Designing a minibinder against an ArsR/SmtB family transcription factor

The target is an ArsR/SmtB family transcription factor from Sneathiella, or possibly one domain of it: MDTVHIAQTLAELGHQTRLEIFRTLVKAGPAGLSIGDIGSKLGVPASTLGFHIKGLVSVGLISQEKQGRAVICRPELAALTTVIRNLEAECCSEMAVLETEKEEA

The starting binder has 67 residues: SSMSEEELERLLERMEEFARMLRSAIRQVEREGGDGAEARREARRIQRAFLRALLEILRELWRWIMQ

The site is mostly helical, taking in target residues from Thr3 to Lys27, with a short loop at Gly14 and His15, and a second stretch from Leu77 to Ala96. The binder meets it with two helices. Every structure and outcome here is computed by a structural model, so the effects are likely but have not been verified by measurement.

1. Suppose we keep only candidates predicted to improve binding. Does Phe18Leu qualify? It does; predicted binding goes up. Neither side chain at this position in the binder's first helix keeps steady contact with the target. Elsewhere, binder Leu58 picks up target Leu80, while binder Leu61 lets go of target Leu19. The smaller residue may let the helices settle differently, though the contacts offer no direct explanation. Leu18 is carried forward.

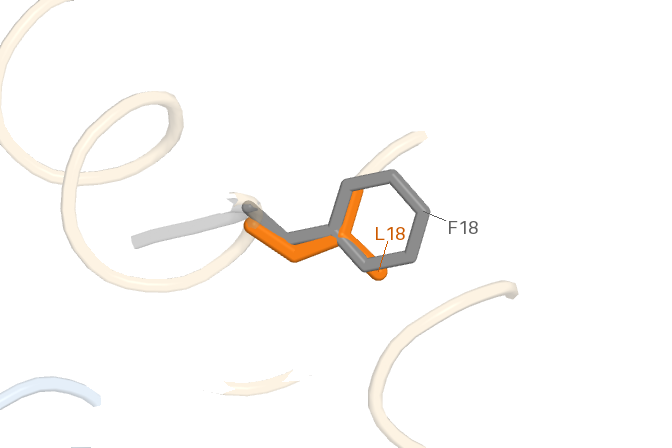
Phe18Leu, with the old binder laid onto the new pose, the old side chain gray and the new one orange; target residues, blue in these close-ups, are too distant to appear here. Only one of the repeated predictions is pictured each time, with dashes for its possible hydrogen bonds; the text follows the consensus of the predictions, so the two can differ.

2. Is predicted binding gained or reduced with Trp64Val? Reduced, and by a lot. Near the end of the binder's second helix, Trp64 lies against the target's Leu19 and Arg23, and its backbone hydrogen bonds to that arginine. With valine, the model cannot place the binder reliably. A short, branched side chain probably cannot cover the surface that a broad ring does.

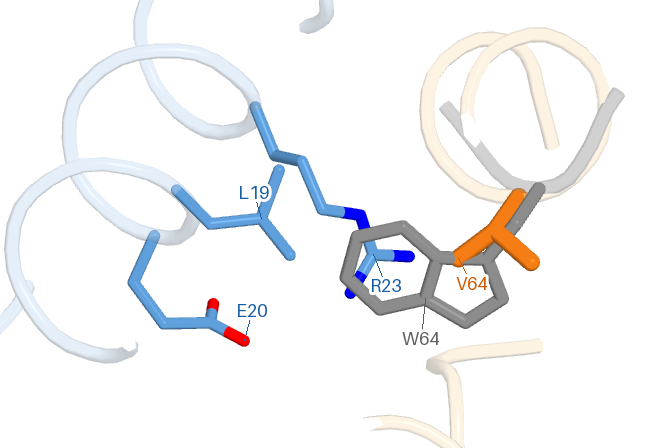
Trp64Val with the target's Leu19, Glu20 and Arg23.

3. Does Trp64Asp make the binder stickier in the model? No, less sticky, and again there is no dependable pose. We might expect aspartate to pair with the target's Arg23, but it gives up the ring that covers target Leu19 and may bring a negative charge near target Glu20. Trp64 stays in place.

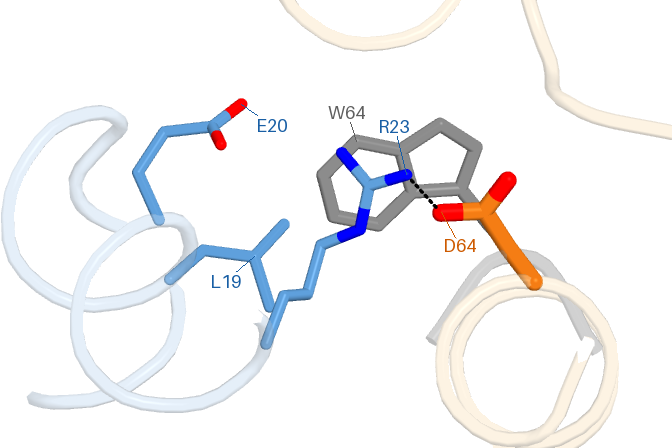
Trp64Asp beside target residues Leu19, Glu20 and Arg23.

4. Does Ile65Ala earn a place by improving predicted binding? It doesn't; the prediction falls sharply. Next door to the tryptophan, binder Ile65 nestles among the target's Leu19, Phe22, Arg23 and Val26. Alanine offers only a methyl group, which would probably leave this largely hydrophobic pocket unfilled, and the modelled complex becomes uncertain.

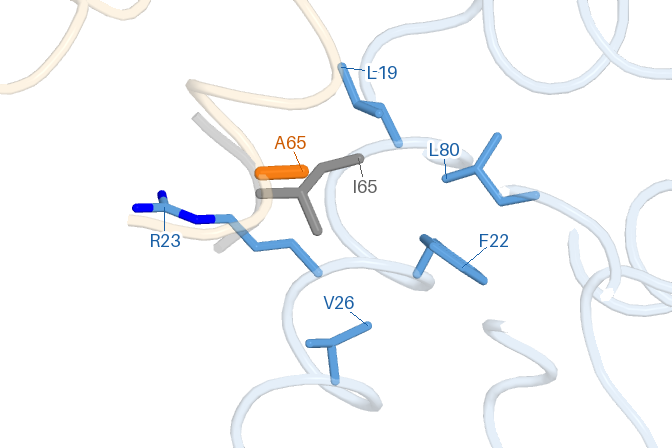
Ile65Ala laid onto the earlier design's pose, with the target's Leu19, Phe22, Arg23, Val26 and Leu80.

5. With Leu55Lys, do we expect to gain binding or lose it? We lose it. Leu55, midway along the binder's second helix, rests against target Leu87 and Glu88. Lysine could in principle pair with the glutamate, but no trustworthy pose emerges. The likely cost is putting a charge where a nonpolar side chain covers the target's leucine.

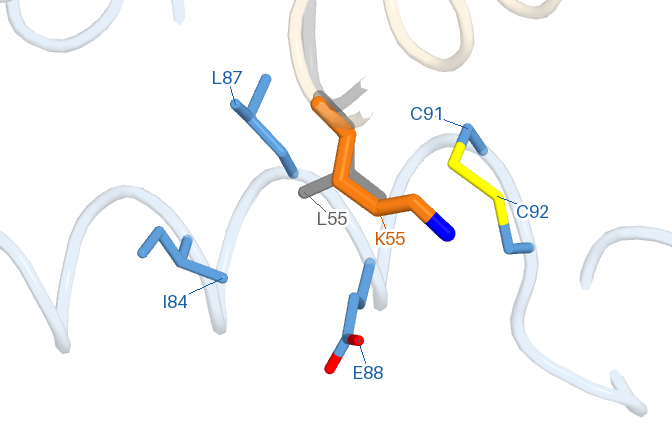
Leu55Lys with the target's Ile84, Leu87, Glu88, Cys91 and Cys92.

6. Is the binder predicted to be stickier with Arg52Asp? No, less sticky. Arg52, one turn earlier on that helix, leans on target Cys91, and with aspartate the binder's placement is in doubt. Aspartate is much shorter and reverses the charge, so it may both lose the contact and be repelled by the glutamates along this part of the target.

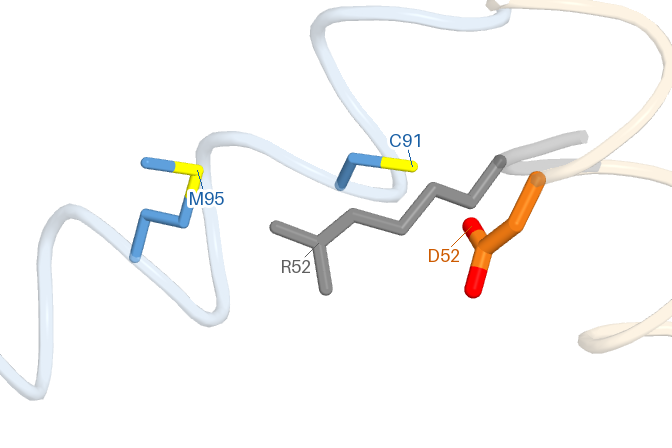
Arg52Asp near target residues Cys91 and Met95.

7. If only a predicted improvement counts, does Arg45Ile qualify? It doesn't; binding is essentially flat. Neither arginine nor isoleucine at this second-helix position touches the target consistently. That probably explains why even exchanging a charged side chain for a hydrophobic one matters so little. We keep Arg45.

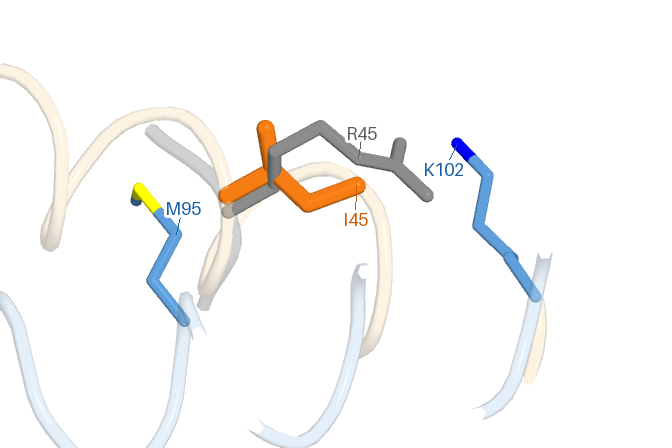
Arg45Ile with the target's Met95 and Lys102.

8. Does computed binding rise or fall with Glu5His? Neither; it is about the same. Glu5, near the start of the first helix, has no lasting target contact, whereas histidine touches and hydrogen bonds to target Gln16. Binder Gln47 also gains a hydrogen bond to target Thr3, while binder Leu51 loses target Cys91. These changes may cancel, or exposed hydrogen bonds may be worth little when water competes for them. The mutation is left behind.

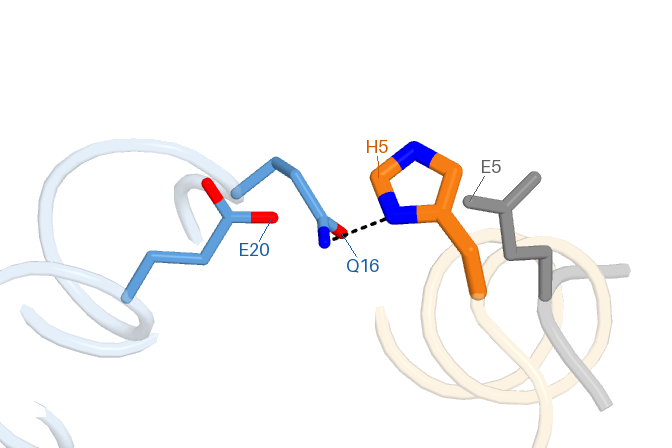
Glu5His alongside the target's Gln16 and Glu20.

9. Does Trp64Tyr make the modelled binder stickier? Yes, stickier. Tyrosine preserves the tryptophan's contacts with target Leu19 and Arg23, including the backbone hydrogen bond. It also reaches target Glu20, lying against it and forming a hydrogen bond. Taken with valine and aspartate, this suggests that the position needs an aromatic ring, and that a hydroxyl at its tip suits the neighboring glutamate. The best design so far now carries Leu18 and Tyr64.

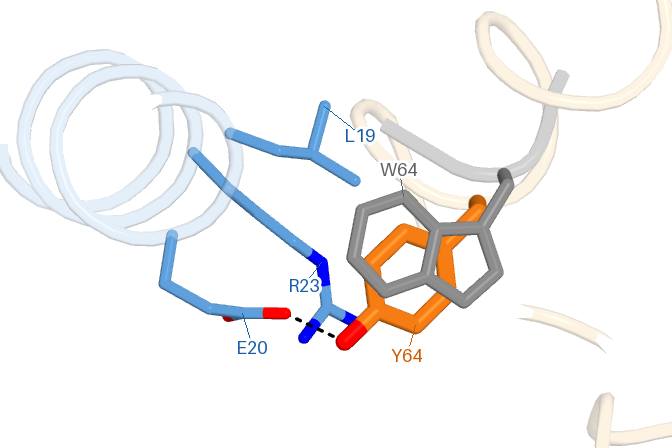
Trp64Tyr with the target's Leu19, Glu20 and Arg23.

10. Does Arg44Tyr make the cut on predicted binding? It doesn't; there is little change. Arg44, on the binder's second helix, only grazes Thr100 and Glu103 in the target's tail, and tyrosine finds no steady partner. There seems to be little to lose here, and a ring with nothing to lie against adds little. Arg44 remains.

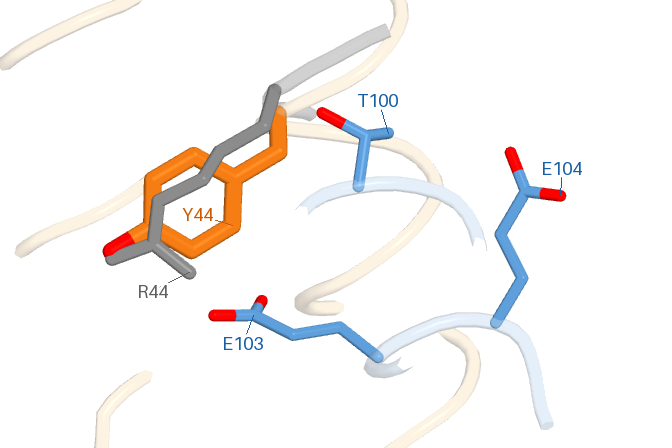
Arg44Tyr near target residues Thr100, Glu103 and Glu104.

11. Is modelled binding gained or reduced with Arg48Tyr? Reduced. One turn further along, binder Arg48 touches target Cys91 and hydrogen bonds to target Thr100. Tyrosine gives up both for contact and a hydrogen bond with target Glu94. A long, flexible, positive side chain may simply suit this acidic end of the target better than a neutral ring does.

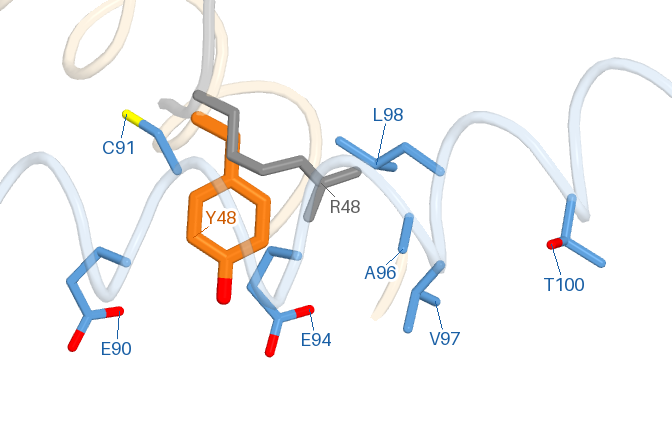
Arg48Tyr with the target's Glu90, Cys91, Glu94, Ala96, Val97, Leu98 and Thr100.

12. Should we expect a stickier binder from Leu12Phe? No, a far less sticky one. Leu12, on the first helix, fits against target Gly14, Gln16 and Leu19. Phenylalanine touches target Leu10 and Gly14 instead, and the whole binder shifts. Binder Leu54 gains target Leu87, and binder Leu61 gains target Leu13 and Leu19. But binder Leu22, Arg48 and Leu58 lose their links to target Thr3, Thr100 and Leu80, respectively. The ring is probably too bulky for the space beside the target's loop.

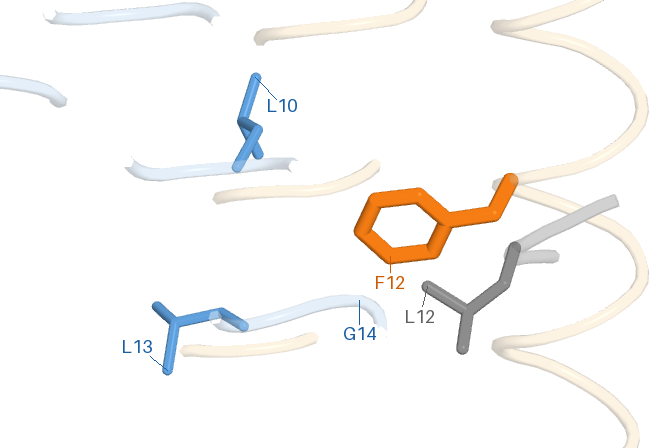
Leu12Phe, with the old binder laid onto the new pose and the target's Leu10, Leu13 and Gly14 drawn.

13. Does Leu58Tyr qualify as a predicted improvement? It doesn't; binding drops steeply. On the second helix, Leu58 sits among the target's Leu10, Leu80 and Ile84. Tyrosine keeps these, adds target Val83 and Leu87, and hydrogen bonds to the backbone of target Leu10. Meanwhile, binder Met15 gains target Gly14 and binder Leu8 loses target Leu19. The richer contacts do not account for the drop. Perhaps a large ring with a polar tip crowds this hydrophobic center.

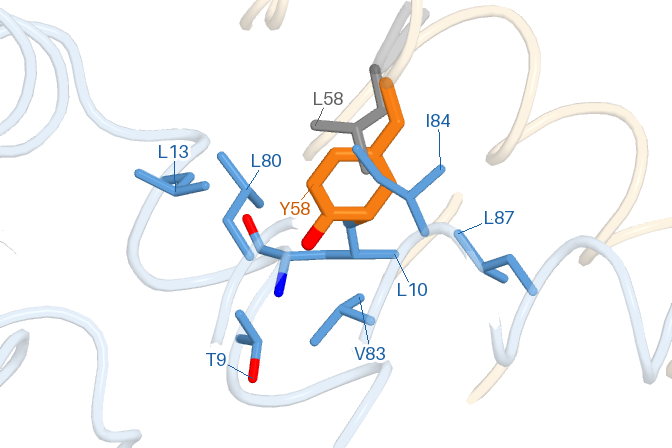
Leu58Tyr among target residues Thr9, Leu10, Leu13, Leu80, Val83, Ile84 and Leu87.

14. Does Arg48Asn raise or lower predicted binding? It lowers it. Asparagine still touches target Cys91, but the hydrogen bond to target Thr100 is gone. Touching the cysteine is therefore apparently not enough. Both asparagine and tyrosine remove the positive charge and the link to the threonine, and either loss could explain why arginine fares better.

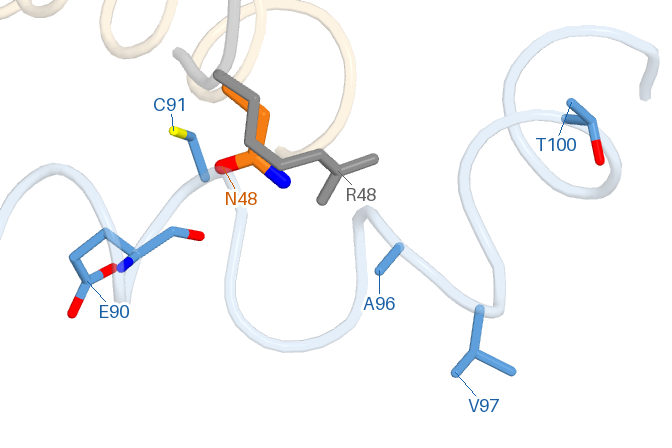
Arg48Asn with the target's Glu90, Cys91, Ala96, Val97 and Thr100.

15. Is the binder stickier in the prediction with Gln67Asn? No, about equally sticky. Gln67, the binder's terminal residue, hydrogen bonds through its backbone to target Arg23 and Lys27, while asparagine only brushes them. Such bonds at a flexible, exposed chain end probably contribute little. Gln67 is retained.

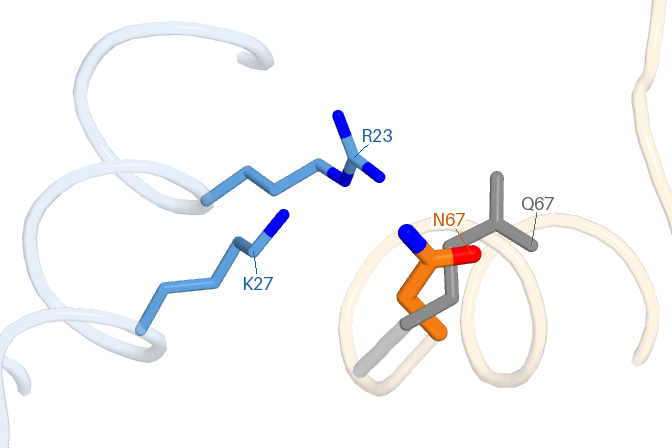
Gln67Asn beside the target's Arg23 and Lys27.

16. If we accept only better predicted binding, does Ala19Val get in? It does, with a large gain. Ala19, on the binder's first helix, touches target Ala7, Leu10 and Ala11, and valine keeps the latter two. Binder Met15 gains target Gly14, while binder Leu22 loses target Thr3. The contacts alone do not explain so large an effect, but a slightly bigger hydrophobic side chain plausibly fits more snugly against this nonpolar face. Val19 is carried forward.

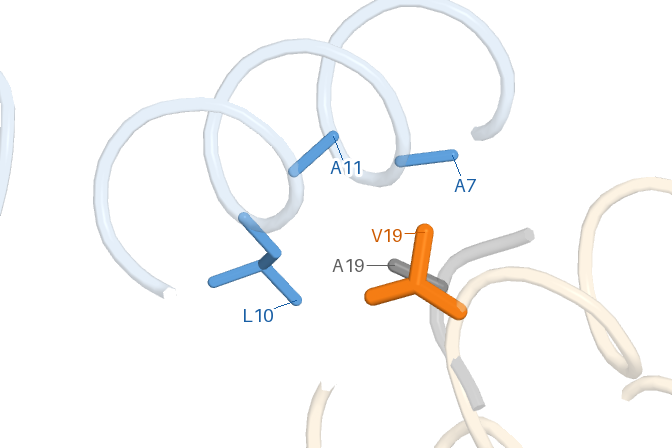
Ala19Val with the target's Ala7, Leu10 and Ala11.

The best design overall is Phe18Leu + Ala19Val + Trp64Tyr, predicted to bind far better than the start and with a confidently modelled interface: SSMSEEELERLLERMEELVRMLRSAIRQVEREGGDGAEARREARRIQRAFLRALLEILRELWRYIMQ

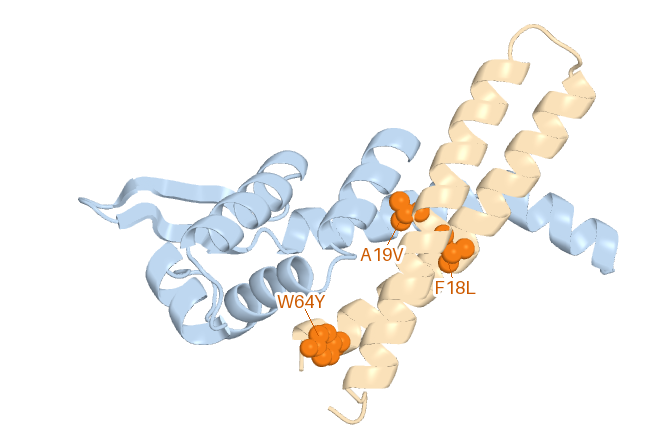
The final complex, with the target pale blue, the binder pale orange and the side chains that differ from the start as orange spheres.

So what does this target want from a binder? The predictions favor a hydrophobic center of well-fitted aliphatic side chains. On the binder's first helix, that means Leu12 beside the target's loop and Val19 against target Leu10 and Ala11. On the second, it means Leu55 over target Leu87, Leu58 among target Leu10, Leu80 and Ile84, and Ile65 against target Leu19, Phe22 and Val26. Binder Trp62, lying on target Leu77, Leu80, Thr81 and Ile84, and the salt bridge from binder Arg59 to target Glu88 also belong to the interface, though neither is tested by mutation.

At the edges, the predictions favor an aromatic ring at binder position 64, preferably tyrosine to reach target Glu20, and arginines at 48 and 52 near target Cys91. Leucine is preferred to phenylalanine at binder position 18, apparently indirectly, while the substitutions tried at 5, 44, 45 and 67 make little difference. The predictions argue against rings at binder positions 12 and 58, small side chains at 64 and 65, lysine at 55 and aspartate at 52. Throughout, a good fit appears to matter more than an extra contact or hydrogen bond.